The target is 6-phospho-beta-glucosidase A from bacteria, or possibly one domain of it: MAAFPHNFLWGAATAAYQVEGGHDADGKGPSIWDIYSHLPGTTFEGTTGDIAVDHYHRFREDVALMAEMGLQSYRFSISWPRLLPAGRGKVNEAGVQFYSDLIDELLAHNIEPMITLYHWDLPQALQDEGGWEARTTAEAFAEYARLCYARFGSRVKLWATFNETIVFIGHGYINGLHPPAVRDPARAIQACHHVFIAHALAVKAFREMAVAGEIGFVNVLQPHTPLTDSEADIKATELADAIHTHWLYDPVLKGTYPADLLAQTQALWGYLALLQATTRCSVTTAATLSV

The starting design is an 89-residue minibinder: GIEGKDATINIKIQLKIFILSKDKTPRAIILLDLYDKKKGPLYSFFLMTKDFKLAEEIVEELEKELKKKTLEESIEYLRENFFSSSYSF

Backbone model:
């Protein structure tokens, strides 16, 4: 085969929990993954993200390696509780400084930063108040997004709100293999609804603040891989694939997806309410929701 | 940083979609996950393009080419084939 043609952006990609370490460094609050990974049997061979590859302390060396390799970009996620330890309100300026320093280092090496706002590591304080099942988490996400835009928006031009929503909802709320380890389709529908609201609010904020770049979301194009071979994990993967095909791709690929993402969130909510009417799920959680 | 010997690090290739809110034109992301059997997922490499048909063909080629290569050989292969690429957001 010939060499790959032009039209590719070449880069490195990470998720904060997987690479940063420093899980309690410099005022960071705990995430649901910090708590979950310390429970017996929840991770491969008892691994945690407490140290990882210690990107938090070694990021300059990592960036120098990226530059030596000739990478054009670096996609990283921000740990929400590193910036807002309780998920909202008080800002941890040391956490802000870490990402600001990382961004400056990338730009000094001509590497384009790309930020993912959410890669599954919800602040534990927000989980304690209902997590994605509470609308207040969506409002807190918008506050967090505005903070990121205010502090990094002049230097970062490419943004993603959520990494693979169907995966973290499916594993967190259907098969129970990710935190918060819920196995309840009605609660999954509620959580997913609030994530779509959170996305819409973050995009609205991006535009209101006139951030110069682009914002979107990342989802799976390939079939999900179950975390384990359990029947429940396989079933959750199948459900995520089915929802993914019908709800997330058809509007985008057919060009019929509305420009107003809030209206898309309301349409998805209508679909989820209809799905509840055709299955034996708890009606009370879905029937009481309004946009 | 990547840790461990080349023989203990595997590359898993995934195809993902990035949907921009303004453009509405989706982008294909070819993600090359570096996976250490002991430490789990590490850094990933990605290639992003507007051309989904080409992206699917490239995934198939990468699976064939990288299966037989060490990590260092794989990185050099990717570097040689992508240094001249240009991309505008």
């Amino acid at each position: 085969m010939a060499a790959f043609p032009h039209n590719f952006l070449w880069g490195a990609a990470t998720a904060a929990y997987q690479v940063e370490g420093g899980h309690d460094a410099d005022g960071k609050g705990p995430s649901i993954w910090d708590i979950y990974s310390h429970l017996p049997g929840t991770t491969f061979e008892g691994t945690t993200g407490d140290i990882a590859v210690d990107h938090y302390h070694r990021f300059r060396e990592d960036v120098a390696l990226m530059a030596e390799m000739g990478l054009q970009s670096y996609r990283f996620s921000i740990s929400w509780p590193r910036l807002l330890p309780a998920g909202r309100g008080k800002v941890n300026e040391a956490g802000v400084q870490f990402y600001s320093d990382l961004i400056d280092e990338l730009l000094a090496h001509n590497i384009e930063p790309m930020i993912t706002l959410y890669h599954w590591d919800l602040p534990q304080a927000l989980q304690d108040e209902g997590g994605w099942e509470a609308r207040t988490t969506a409002e807190a996400f918008a506050e967090y997004a505005r903070l990121c835009y205010a502090r990094f928006g002049s230097r970062v031009k490419l943004w993603a709100t959520f990494n693979e929503t169907i995966v973290f909802i499916g594993h967190g709320y259907i098969n129970g293999l990710h935190p918060p380890a819920v196995r309840d389709p009605a609660r999954a529908i509620q959580a997913c609804h609030h994530v779509f609201i959170a996305h819409a609010l973050a995009v609205k904020a991006f535009r209101e603040m006139a951030v110069a770049g682009e914002i979107g979301f990342v989802n799976v194009l390939q079939p999900h891989t179950p975390l384990t071979d359990s029947e429940a994990d396989i079933k959750a993967t199948e459900l995520a694939d089915a929802i993914h095909t019908h709800w997330l791709y058809d509007p985008v690929l057919k060009g019929t997806y509305p420009a107003d993402l809030l209206a898309q969130t309301q349409a998805l909510w209508g679909y989820l309410a209809l799905l509840q009417a055709t299955t034996r799920c708890s009606v009370t959680t879905a029937a009481t929701l309004s946009v | 940083g990547i840790e461990g010997k080349d023989a203990t690090i595997n590359i898993k290739i995934q195809l993902k979609i990035f949907i921009l809110s303004k453009d509405k034109t989706p982008r294909a992301i070819i993600l090359l996950d570096l996976y250490d059997k002991k430490k789990g997922p590490l850094y990933s490499f990605f290639l992003m393009t507007k051309d989904f048909k080409l992206a699917e063909e490239i995934v198939e080629e990468l699976e064939k080419e990288l299966k037989k290569k060490t990590l260092e050989e794989s990185i050099e292969y990717l570097r040689e084939n992508f240094f001249s690429s240009s991309y505008s957001f």

The site centres on two target strands. Binder strand 1 pairs with the target's backbone from I215 to L221, beside a polar patch formed by R75, N163 and E164. Binder strand 3 pairs with target residues L9 to A13, while the binder's helices cover the hydrophobic target side chains F4, F8, W10 and M69. Every structure and binding verdict here comes from prediction, and none from measurement. Each candidate is built on the best design so far, the parent, and compared with it.

Is L42F/L78Q worth making? Probably not; binding is predicted to fall sharply. Binder L42, on strand 3, only grazes target Q18, V19 and V53, while L78, on helix 2, rests against target W10. A polar glutamine may be a poor partner for that large ring, but the candidate has no reliable pose to check this against.

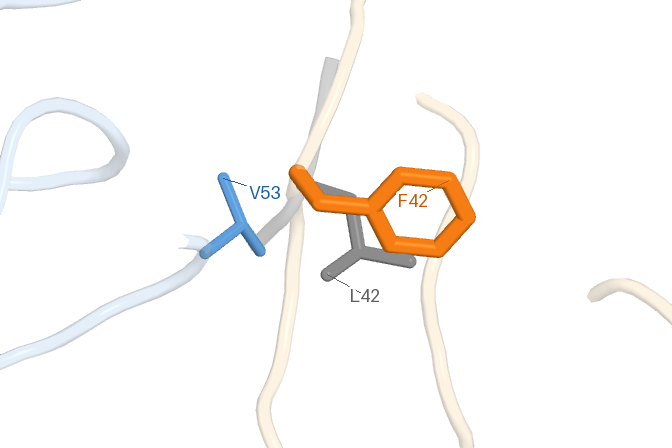
L42F beside target V53, with the old side chain in gray, the new one in orange and the target's residues in blue. The close-ups each come from a single predicted structure, whose polar contacts are dashed; the text follows the consensus of the predictions, so the two can differ.

What is the binding outcome of K16Y/Y43W? No meaningful shift is predicted. On strand 1, binder K16 forms a salt bridge with target E164, which tyrosine exchanges for a hydrogen bond and broader packing along V218 to V220. On strand 3, binder Y43 hydrogen-bonds to target H55 and D62; tryptophan loses those bonds but fills the same pocket. Extra packing may offset the lost polar interactions, and the parent stays.

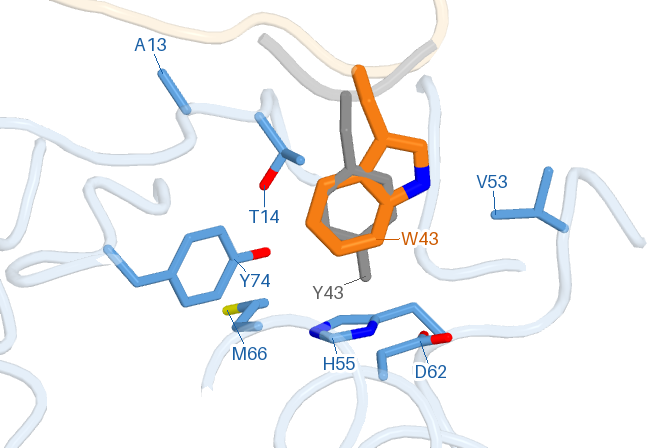
Y43W among target A13, T14, V53, H55, D62, M66 and Y74.

Does I13F/I17K/F18Y/M48F make the binder stick better? No, it makes predicted binding worse. Binder I13 has no steady partner, but I17 and M48 pair with the backbones of target N219 and L9, and F18 nestles among target M114, L158 and A160. Adding a charge and a hydroxyl to strand 1 may disturb that fit, though the new pose is too uncertain to say.

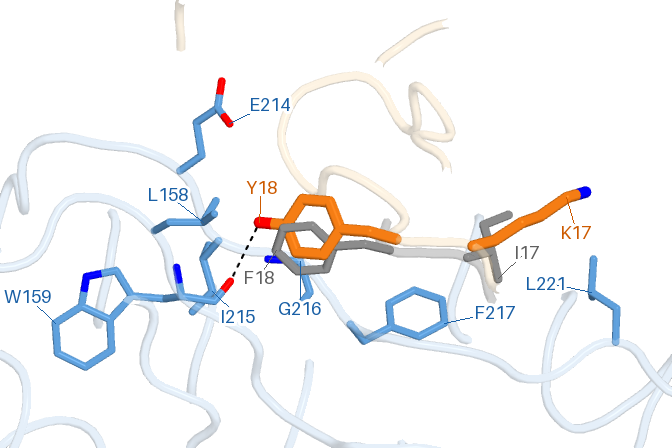
F18Y and I17K with target L158, W159, E214 to F217 and L221.

Does the I30T/K38P variant hold onto the target as well as before? No, it is expected to hold on less well, and it cannot be placed with confidence. Binder I30, on strand 2, has no lasting target contact, and the loop residue K38 only brushes target T47. The contacts do not explain the loss; an effect on the binder's own fold is possible.

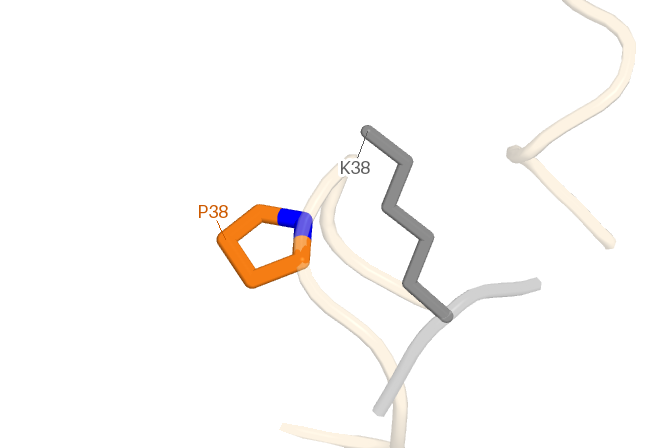
K38P laid onto the parent's pose, with no target residue close enough to draw.

Is I29E/I30V/L31R/F82V favourable or unfavourable for binding? Strongly unfavourable, by prediction. Binder residues 29 to 31 form a hydrophobic run on strand 2 that makes only glancing contact with target V218 and A13, while F82, on helix 2, lies against target F4 and F8. Charging the strand or removing the ring could each hurt, and no dependable pose emerges.

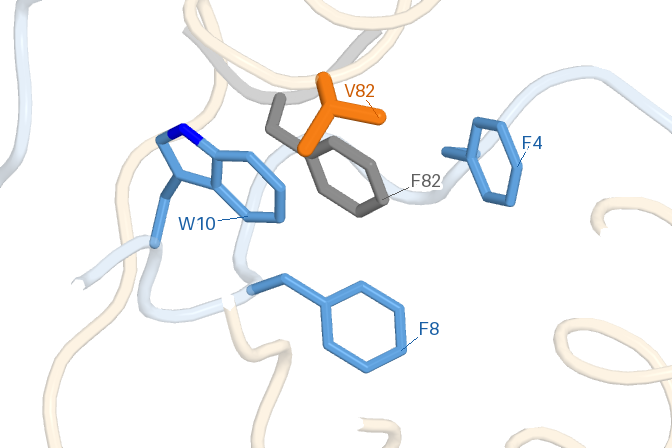
F82V near target F4, F8 and W10.

What does K38I/Y43L/T49L/R79M do to binding? Modelled binding becomes weaker, and the pose is uncertain. Binder K38 is peripheral, but the other three side chains form hydrogen bonds: Y43 with target H55 and D62, T49 with the backbone of target N7, and R79 with the backbone of target E68 and M69. Their hydrophobic replacements cannot reproduce those bonds, a plausible combined cost.

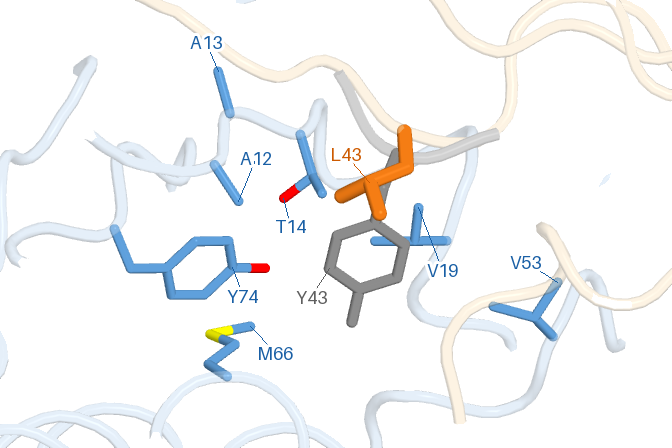
Y43L among target A12 to T14, V19, V53, M66 and Y74.

Would L20V/I29F/F82R/S85A be worthwhile? Probably not, as a drop in binding is predicted. Binder L20 leans on target E214, while I29 and S85 make only faint contact. F82R puts a charge where the parent meets the target's aromatic F4 and F8, which makes it a suspect, but there are three other mutations and no trustworthy pose.

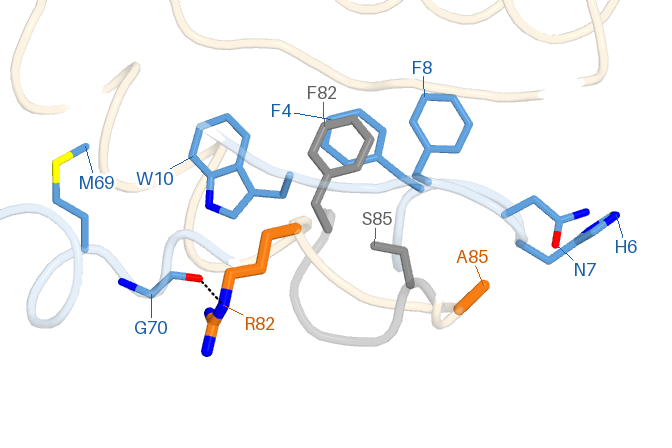
S85A and F82R with target F4, H6, N7, F8, W10, M69 and G70.

How does binding come out with I19N/L20Y/S21R/L47M? A reduction is predicted, with no settled pose. In the parent, I19 lies along target F217, L20 meets E214, and L47 covers F8 and W10. Binder S21, just past strand 1, tucks against target V203 and hydrogen-bonds with R207 and I215. Asparagine may be too polar for the first of these spots, and arginine too bulky for the last.

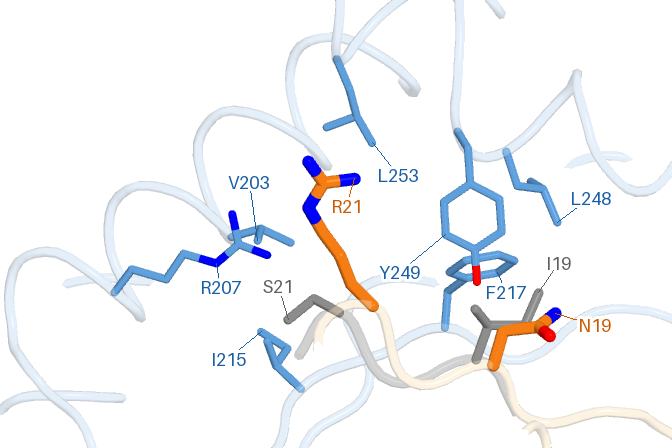
I19N and S21R with target V203, R207, I215, F217, L248, Y249 and L253.

Does S21R/F82L give the binder a better grip? No, predicted binding is far worse. Arginine again replaces the small serine that bonds to the backbone of target I215, and leucine removes the binder's ring next to target F4 and F8. Both candidates carrying S21R lose ground and lack a reliable pose, which hints at crowding, although neither tests it alone.

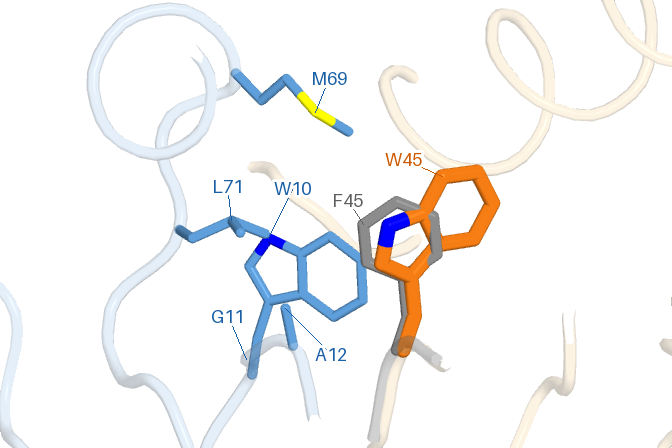
S21R with target H199, V203, R207, I215 and V252.

Does K16Q/L20F hold on as well as the parent? Yes, and it is predicted to do far better. Binder Q16 gives up the salt bridge but hydrogen-bonds to target R75, N163 and E164. A neutral amide can both donate and accept, which probably suits this patch of mixed charge better than lysine does. Binder F20 keeps the contact with target E214 and also reaches the hydrophobic L158. The pair shares the credit, and this candidate becomes the parent.

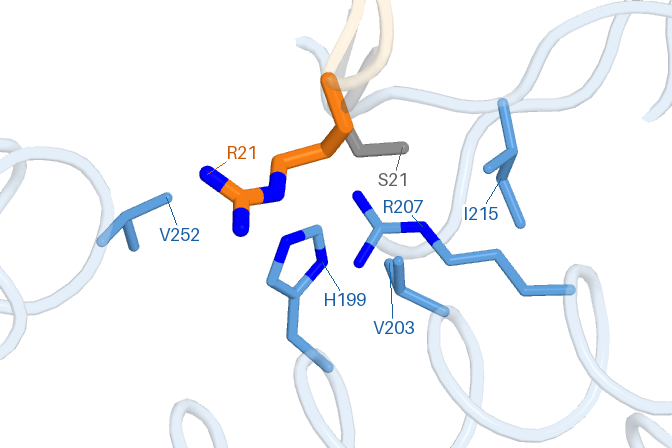

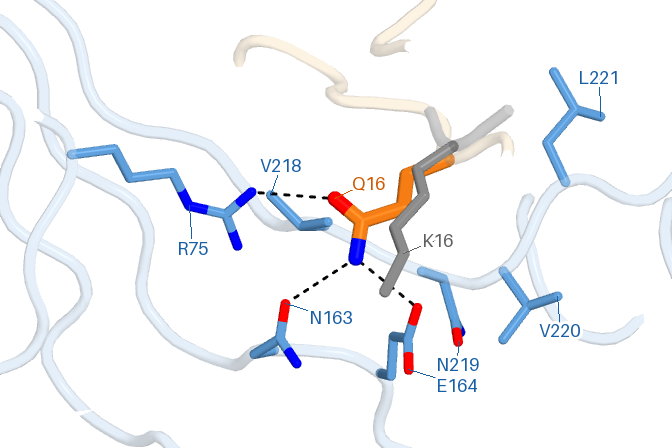

K16Q with target R75, N163, E164 and V218 to L221.

Does K24R/Y43F/F82L/S86Y favour or disfavour binding? Neither; it looks neutral in the prediction. The pose shifts, and binder R24 reaches target L253 while Y86 packs against and hydrogen-bonds to target W10. Meanwhile binder F43, lacking the hydroxyl, loses the bonds to target H55 and D62 along with most of its packing, and L82 only skims target F4. Gains and losses seem to cancel, so none of these mutations is kept.

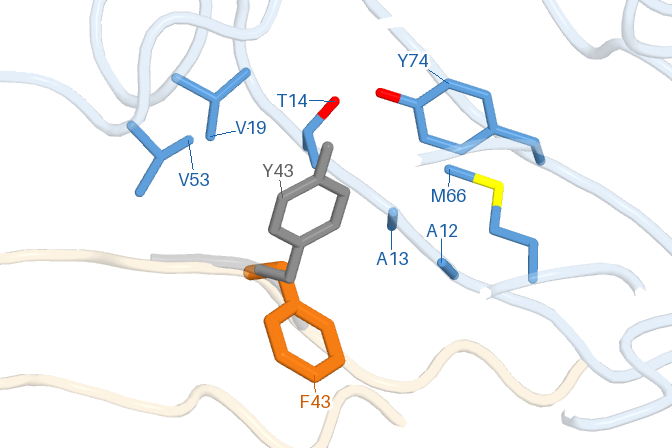
Y43F among target A12 to T14, V19, V53, M66 and Y74.

What consequence does K24N/F82Y have? Computed binding becomes stronger. On strand 2, binder K24 hardly reaches target V252, whereas the shorter asparagine settles against L253. Binder Y82 preserves the aromatic packing on target F4 and W10, though a backbone hydrogen bond to W10 disappears. Elsewhere, binder L32 gains contact with W10 and R79 bonds to the backbone of target E68, while some packing on target L9 is lost. Both mutations carry forward.

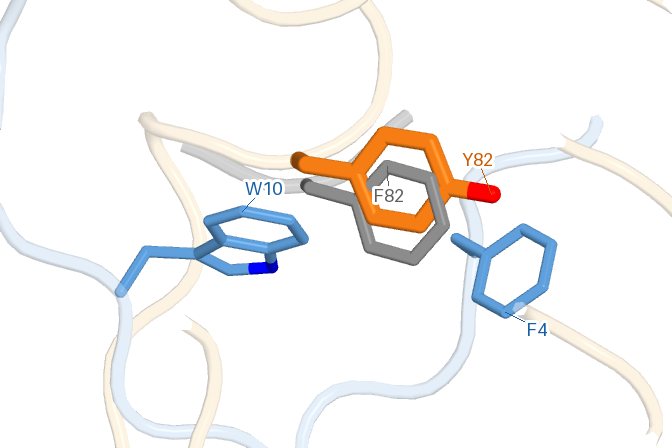
F82Y against target F4 and W10.

Is F18A/Y87W worth adding? Probably not; binding is expected to decline. On helix 2, binder W87 extends the old contact with target F8 to L9 and Q72. Alanine at 18, however, gives up the ring's packing on target M114, L158 and A160. Uncovering that hydrophobic patch likely costs more than the tryptophan returns.

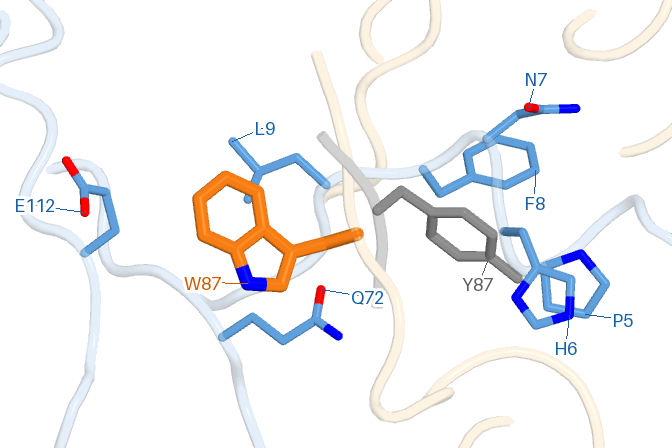
Y87W with target P5 to L9, Q72 and E112.

What is the outcome for A7Y/I11S/F18N/I19K? A predicted reduction in binding. Binder positions 7 and 11 have no steady target contact before or after. N18 trades the hydrophobic patch for a hydrogen bond to target E214, and K19 loses the backbone pairing with target F217. The pose moves, with binder K12 and Q14 engaging the polar patch as Q16 loses its bonds to target R75 and N163. This suggests that hydrophobic residues at 18 and 19 help keep strand 1 aligned.

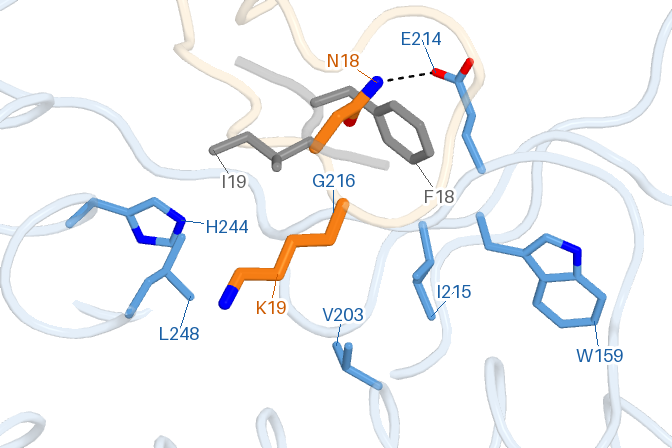
F18N and I19K with target W159, V203, E214 to G216, H244 and L248.

Does P41D/L47S/E63K/S74P help the binder stick? No, predicted binding stays roughly where it was. The binder's loop loses the contact between P41 and target Q18. Serine at 47 lets go of target F8 but still meets W10 and adds a hydrogen bond to the backbone of L9, perhaps an even trade in the shifted pose. Binder helix positions 63 and 74 remain off the interface, and the parent stands.

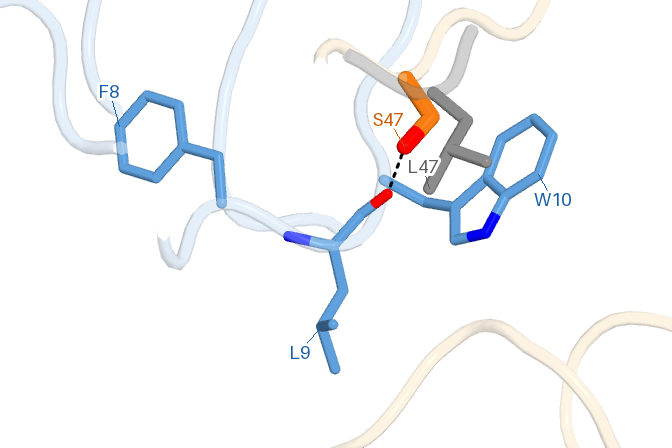
L47S beside target F8, L9 and W10.

Does I17V/L47M/L71W/F89M still hold the target as well as before? Yes, and even better, according to the prediction. Binder V17 keeps its backbone pairing with target N219 and its packing on Y249, while flexible M47 spreads across target F8, L9 and W10. Binder W71 finds no steady partner, and M89 drops the contact with target L158. The pose shifts, and these contacts do not clearly account for the gain. All four mutations are kept.

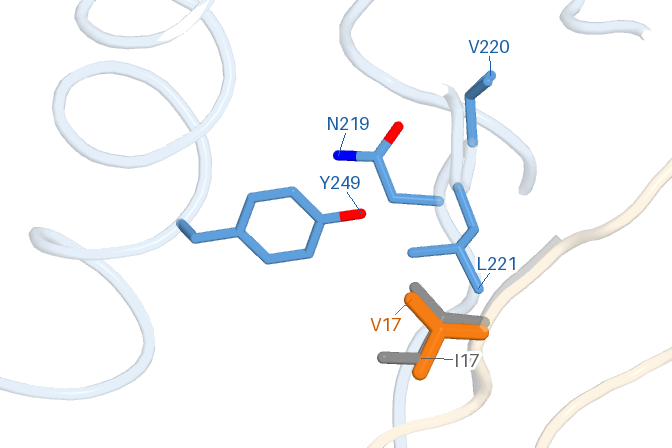
I17V with target N219, V220, L221 and Y249.

That candidate is the best overall. It carries K16Q/I17V/L20F/K24N/L47M/L71W/F82Y/F89M, has a confidently modelled interface, and is predicted to bind far better than the starting design: GIEGKDATINIKIQLQVFIFSKDNTPRAIILLDLYDKKKGPLYSFFMMTKDFKLAEEIVEELEKELKKKTWEESIEYLRENYFSSSYSM

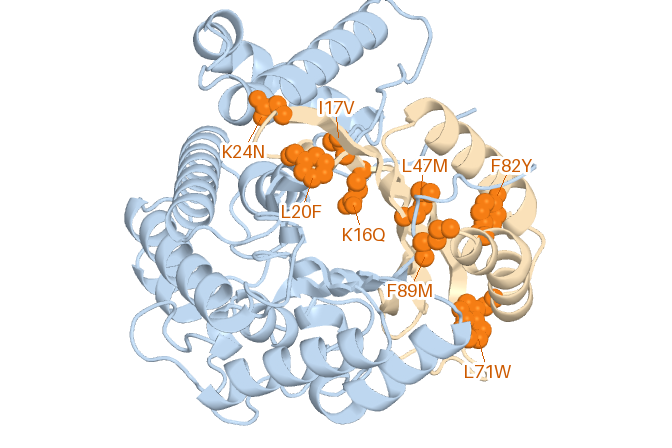
The whole final complex, with the target in pale blue, the binder in pale orange and the side chains that differ from the start as orange spheres.

The predictions favour a binder that pairs backbone to backbone with both target strands, through binder residues 15 to 21 on one side and 44 and 46 on the other. Along strand 1, they favour glutamine at 16 for the target's polar patch together with phenylalanine at 20, a large hydrophobic ring at 18, nonpolar side chains at 17 and 19, and a small serine just beyond at 21. Asparagine at 24, which arrives with Y82, extends the interface to target L253.

On strand 3, binder Y43 supplies both packing and hydrogen bonds, although other aromatics appear there in neutral candidates. F45 and F46 provide hydrophobic cover, and position 47 tolerates several side chains. Binder position 82 seems best served by an aromatic ring against target F4 and W10. Because the mutations always come in groups, the warnings are inferences: avoid shrinking binder residue 18, making 17 to 19 polar, crowding 21 with arginine, charging 29 and 31, or replacing the hydrophobic helix residues that cover the target's aromatic rings with charged or strongly polar ones.